# Fitting a minibinder to a Streptomyces BON domain protein

The binder covers a loop-rich surface of a BON domain-containing protein from Streptomyces: an acidic loop, a neighboring strand end and a proline-rich tail. Both the complexes and the binding outcomes described here come from computation, with nothing measured.

Target sequence: MNADESEYRIARFRDRLAREDVAELGVRVEARGETVLLTGTLPTADRRDEILRLADTELAGIPIRADLLIACADPPERSEDLS

Starting binder: ELIDFLKIRKEGVDALIDFYKKIAKRKDVNLSLKTLEYIRIVVDIQYRDFVKKYGKKSKENRKKAELLIRLHEKLDKLIERKEAQQ

A model of the two together, with the target as the first chain:
């Protein structure tokens, strides 16, 4: 797959994540040589799995490396002052 | 101003937009990395809920969605800055 086709498919995938039925802000998509790198921190494993399924469809035939972390959405225990 | 985590979590996107307006022009903030990471996750949750419920059909809803995108980007930059300071 040439660099122009990979760039096009990556742009399409970013557009897919921006669609109203997905609306995902937490995933960064980058070209790394012949591989697409997915990075980010997500609130649930279900969201991570959804993103990976979308990537398998939209980026079929391109090697994917995923570093998608799950973070707890619990508030910090201590109050902080914004000054 | 004391950060009201219950208000940020419960009152939807308007509380997040108010927060963005307070920090938009600041290069750094005196909030912990843990707090910034929490708010970023809340933005992610609230953005999806807002867009799925209201879409981007009205001018007002498109503006709110854009401000949440900008807030998420701002939080990314602030988090990177704090990580570089460690």
């Amino acid at each position: 797959m040439n660099a122009d086709e990979s760039e096009y498919r990556i742009a399409r995938f970013r557009d897919r994540l921006a669609r109203e039925d997905v609306a995902e802000l937490g995933v960064r998509v980058e070209a790394r040589g012949e591989t697409v790198l997915l990075t980010g921190t997500l609130p649930t494993a279900d969201r991570r799995d959804e993103i990976l399924r979308l990537a398998d469809t939209e980026l079929a035939g391109i090697p994917i490396r995923a570093d998608l972390l799950i973070a707890c959405a619990d508030p910090p225990e201590r109050s902080e002052d914004l000054s | 101003e004391l950060i009201d985590f219950l208000k940020i979590r419960k009152e939807g996107v308007d509380a997040l937009i108010d927060f963005y307006k307070k920090i938009a022009k600041r290069k750094d903030v005196n909030l912990s990395l843990k707090t910034l990471e929490y708010i970023r996750i809340v933005v992610d949750i609230q953005y999806r809920d807002f867009v799925k419920k209201y879409g981007k059909k009205s001018k007002e809803n498109r503006k709110k969605a854009e401000l949440l995108i900008r807030l998420h980007e701002k939080l990314d930059k602030l988090i990177e800055r704090k990580e570089a300071q460690q």

The binder has four helices. Helix 3 runs from the target's P76 past P43 to A23 and L25, while the binder's loops and helix 2 gather around the target's E80 to S83. Each round makes swaps in the binder and is compared with the current lead, initially the starting design.

## L2F + Y47D

Binder L2, in the opening loop, touches target S79 and D81, while Y47 in helix 3 rests on target A23 and L25. What happens with phenylalanine and aspartate here?

The variant ranks far worse, and no reliable complex emerges. Aspartate may suit that nonpolar patch poorly, especially near the target's acidic E24, but either swap could be responsible.

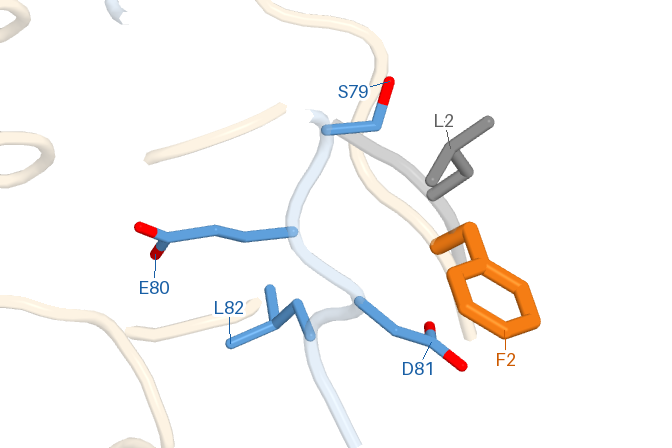
L2F laid onto the earlier pose beside target S79 to L82, with the old side chain gray, the new one orange and target residues blue. Here and below, any dashes link polar atoms that lie close in one sampled model; the text counts only contacts that most of the models share.

## K34Y + Y47H

In helix 3, K34 grazes target P76 and Y47 covers target A23 and L25. How do tyrosine and histidine fare in their places?

This design is predicted to bind more tightly and becomes the current lead. Y34 lies against P76 and hydrogen-bonds to the target's D74 backbone, while H47 keeps the tyrosine's partners. Aromatic rings pack well on proline, so Y34 plausibly helps, though its share is not isolated.

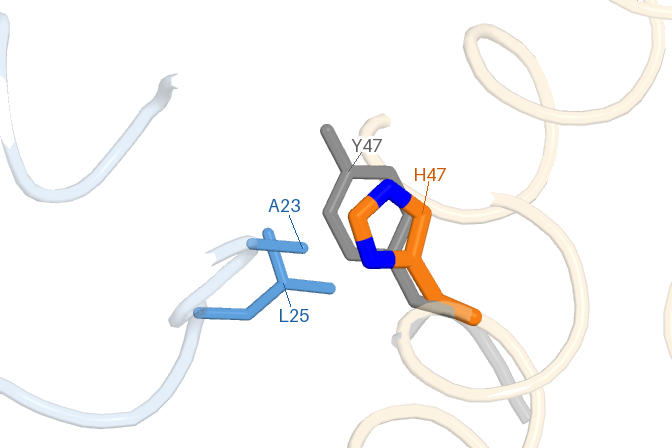
Y47H with target A23 and L25.

## F19W + H72N

F19 in helix 2 now just brushes target L82, and H72 in helix 4 leans on target L25. Can one grow and the other shrink?

The pair ranks far worse, with no dependable binding pose. Tryptophan might crowd the binder's own helices, or asparagine might cover L25 poorly.

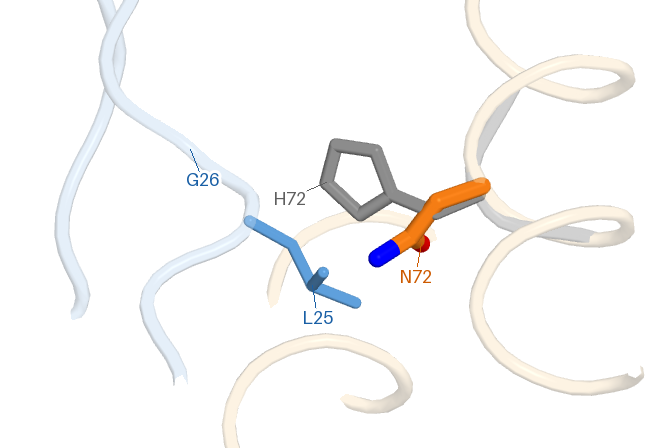
H72N laid onto the earlier pose near target L25 and G26.

## D44E + G55A

D44 in helix 3 sits near the like-charged target E24, and the loop residue G55 skims target E20. What does an extra carbon on each do?

Predicted affinity falls sharply. E44 reaches target L25 and G26, A55 still skims E20, and binder R48 loses its hydrogen bonds to the target backbone. Pushing a negative charge against this acidic loop may be costly, or alanine may strain the binder's turn.

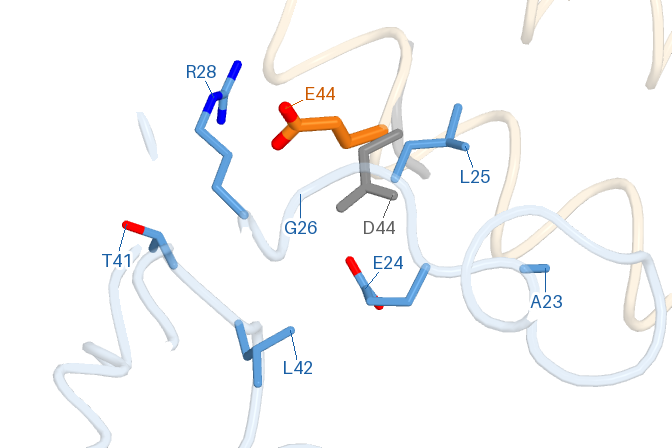
D44E among target A23 to G26, T41 and L42.

## E1Q + Y38N

The backbone of binder E1 hydrogen-bonds to target D81 and L82, and Y38 in helix 3 spans target A73 to P76. Will two amides serve?

The variant is predicted to bind much more weakly. Q1 has no lasting contact, and N38 retains only D74, adding a hydrogen bond to its backbone. That bond probably cannot replace a ring spread over prolines, although the loosened chain end may contribute.

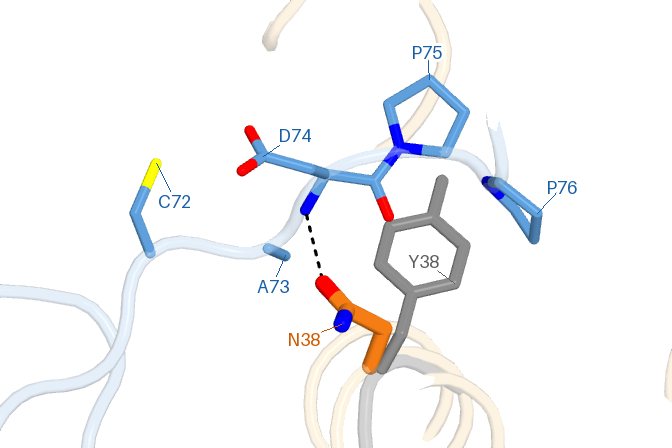
Y38N alongside target C72 to P76.

## L2H + R9I

Binder L2 now rests on target D81, and R9 in helix 1 hydrogen-bonds to the target's A73 backbone. What follows when one turns polar and the other nonpolar?

Predicted affinity is about the same, so the lead stays. H2 touches S79 and hydrogen-bonds to D81, while I9 makes no persistent contact. Either the R9 bond matters little or the changes offset each other.

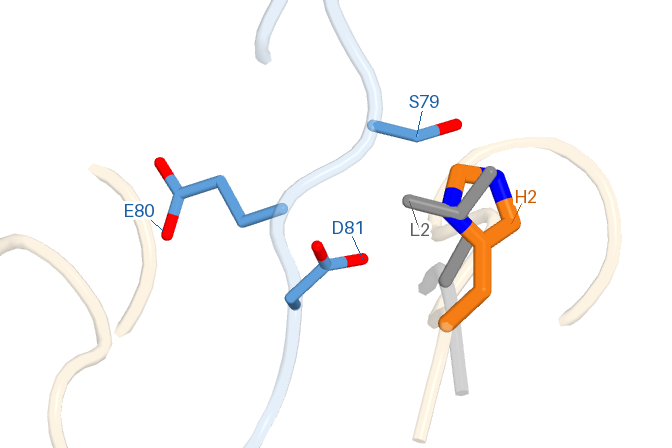
L2H beside target S79, E80 and D81.

## V29G + D44Q

The loop residue V29 touches target L82, and D44 faces target E24. How does removing the first side chain and neutralizing the second play out?

The design ranks about level and is not kept. G29 leaves L82, but binder R26 moves against it. Q44 contacts target L25 and G26 and hydrogen-bonds to the target's T41 backbone, while binder R48 loses its backbone bonds and its salt bridge to E24. Gains and losses may cancel.

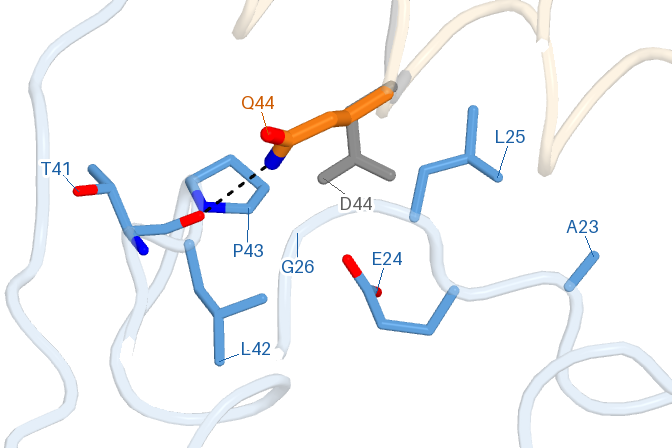
D44Q between target A23 to G26 and T41 to P43.

## L2F + I41G

L2 lies on target D81, while I41 in helix 3 nestles among target T41, L42, P43 and A71. What comes of enlarging one and stripping the other?

Predicted affinity falls steeply. F2 touches S79 and D81, but G41 hardly reaches P43. Glycine is the likelier cause, since it removes nonpolar packing and tends to weaken helices. Still, both variants carrying L2F have fared badly.

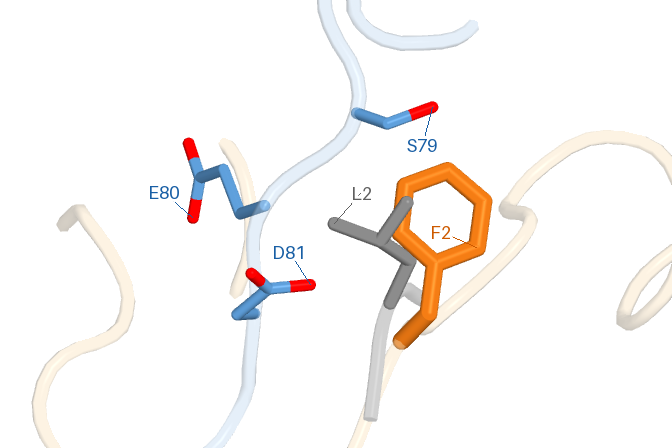
L2F next to target S79, E80 and D81.

## K22T + L31Q

K22 in helix 2 grazes target L82, and the loop residue L31 sits against it. How do threonine and glutamine compare?

They rank far worse. T22 still grazes L82, and Q31 keeps that contact while adding a hydrogen bond to the target's D81 backbone. The contacts do not explain the drop, though a polar group may be unwelcome in the nonpolar cluster around L82.

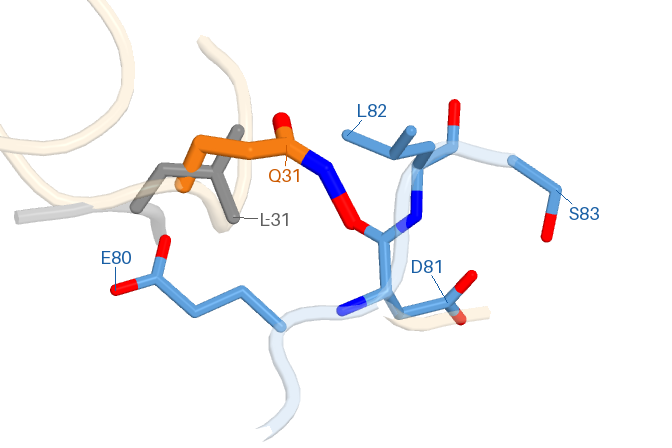
L31Q with target E80 to S83.

## I45V + R48K

In helix 3, I45 touches target P43. R48 hydrogen-bonds to the backbone of target V22 and A23, forms a salt bridge with E24 and lies against target R47. Are close chemical relatives interchangeable here?

The variant is predicted to bind far more weakly. V45 still meets P43, but K48 keeps only the contact with R47. Lysine preserves the charge yet lacks arginine's broad hydrogen-bonding head, which probably matters here.

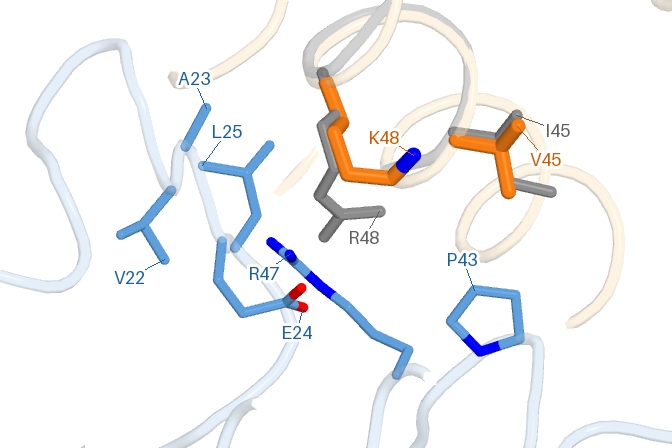
R48K and I45V with target V22 to L25, P43 and R47.

## Y38F + I41D

Binder Y38 covers target A73 to P76, and I41 fits against target T41 to P43 and A71. What if one loses its hydroxyl and the other becomes an acid?

The design ranks far worse, and its placement on the target is uncertain. Phenylalanine keeps the ring, so suspicion falls mainly on putting a charge into the largely nonpolar site at position 41.

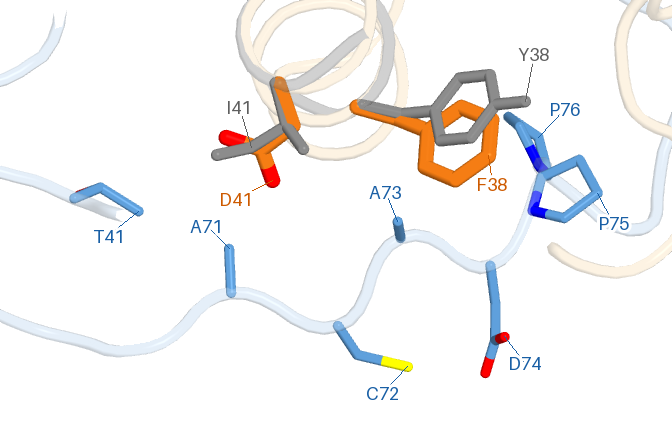
Y38F and I41D laid onto the earlier pose by target T41 and A71 to P76.

## L6K + D44N

L6 in helix 1 has no regular target contact, and D44 remains near target E24. What do lysine and asparagine bring?

Predicted affinity rises, and both swaps enter the current lead. K6 lies along target P75 to E77, hydrogen-bonding to the E77 backbone. N44 replaces a like-charge pairing with a hydrogen bond to E24. Both changes make the binder less negative, which should suit this acidic surface.

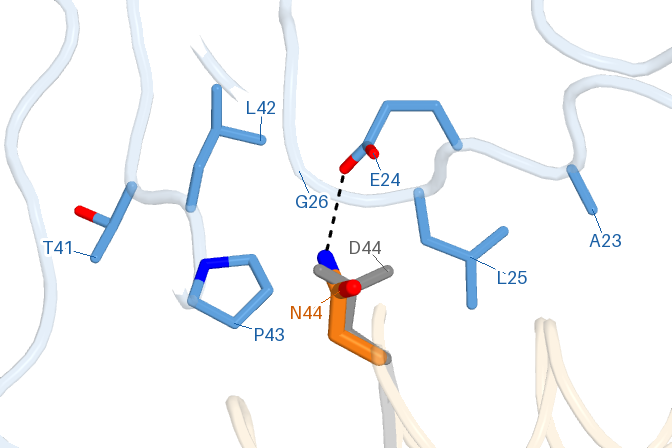
D44N amid target A23 to G26 and T41 to P43.

## V29T + I69V

V29 touches target L82, and I69 in helix 4 now reaches target L25. Do threonine and valine make a difference?

Predicted affinity is essentially unchanged, and neither swap is kept. Both residues retain their partners, and binder R26 joins in at L82. These positions seem to tolerate modest changes.

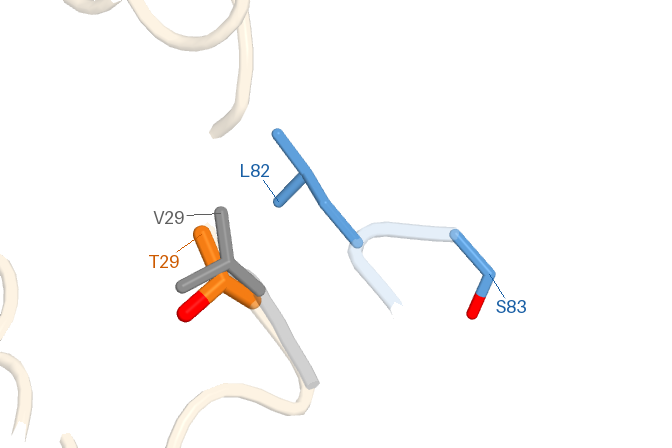
V29T near target L82 and S83.

## Y38M + I45Y

Y38 stretches over target A73 to P76, and I45 meets target P43. What happens if the aromatic ring moves from one position to the other?

The result ranks far worse. M38 touches only A73, while Y45 gains no partner beyond P43. As with asparagine at 38, uncovering the prolines is a likely cost, though the bulk of Y45 may also interfere.

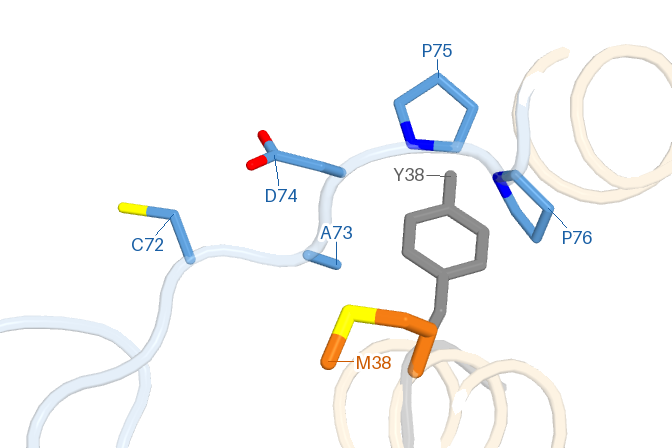
Y38M beside target C72 to P76.

## L31M + R40K

L31 rests on target L82, and R40 in helix 3 only brushes target T41. Do these conservative swaps register?

The variant is predicted to bind more weakly. M31 still touches L82, but binder V29 no longer does, and K40 has no consistent contact. Leucine's branched shape may organize this cluster better than either methionine or glutamine.

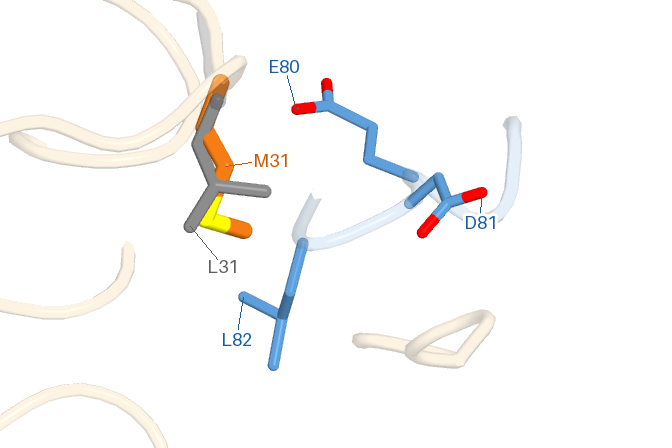
L31M with target E80, D81 and L82.

## K22L + N44I

In the current lead, K22 lies against target L82 and N44 hydrogen-bonds to target E24. How do nonpolar side chains do instead?

Predicted affinity falls. L22 keeps the L82 contact, but I44 trades the hydrogen bond for contact with target G26, and binder R48 loses its backbone bonds. Q44 also lost those R48 bonds without a net penalty, so the missing polar group at 44 may be what counts.

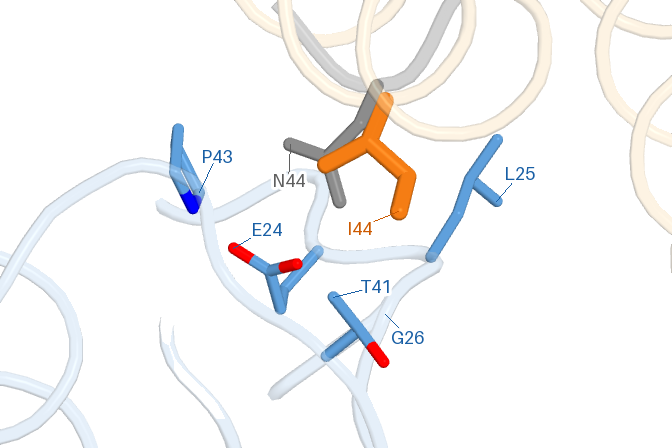
N44I near target E24 to G26, T41 and P43.

## F5A + I69V

F5 in helix 1 contacts target P76 and E80, while I69 touches target L25. What does trimming both achieve?

The design ranks better and becomes the current lead. A5 still reaches P76, and V69 keeps L25. Binder N30 gains a backbone-to-backbone hydrogen bond with target L82, and L31 now meets E80. Since I69V changed little when paired with V29T, F5A is the likelier contributor, perhaps by giving the tail room to settle.

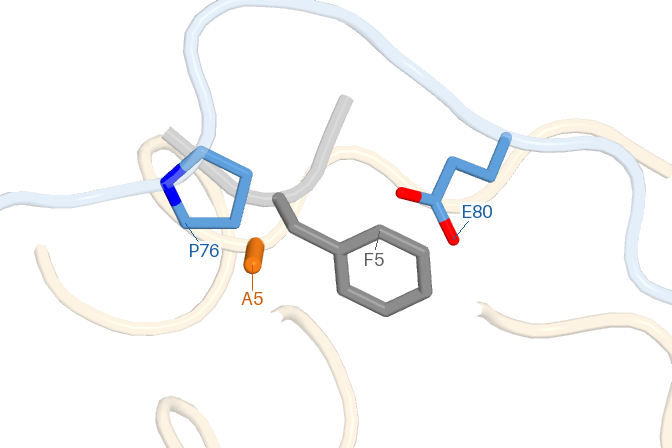
F5A with target P76 and E80.

## What this target wants from a binder

The best design carries F5A + L6K + K34Y + D44N + Y47H + I69V and is predicted to bind far more tightly than the start.

Final binder: ELIDAKKIRKEGVDALIDFYKKIAKRKDVNLSLYTLEYIRIVVNIQHRDFVKKYGKKSKENRKKAELLVRLHEKLDKLIERKEAQQ

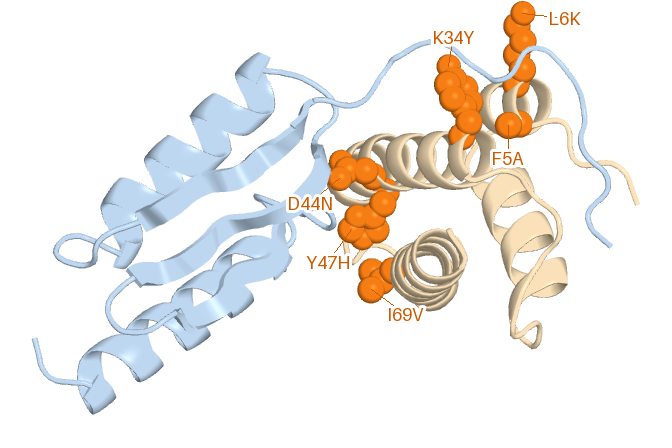
The whole final complex, with the target pale blue, the binder pale orange and side chains that differ from the start as orange spheres.

Because swaps came in pairs, preferences at single positions are inferences. Along helix 3, the predictions favor tyrosines at 34 and 38 over the target's prolines, and branched nonpolar residues at 41 and 45 around target P43. At the acidic loop, they favor a small neutral amide at 44 and arginine at 48, with rings at 47 and 72 covering target L25.

At the tail, they favor leucine at 31 beside target L82, a small residue at 5 and lysine at 6. The binder's E1, I3, N30, S32 and T35 hold this stretch with hydrogen bonds, while positions 9, 29 and 69 appear more forgiving.

The predictions argue against acids at 41, 44 or 47, glycine at 41, losing the ring at 38, and assuming that a similar side chain can stand in for L31 or R48.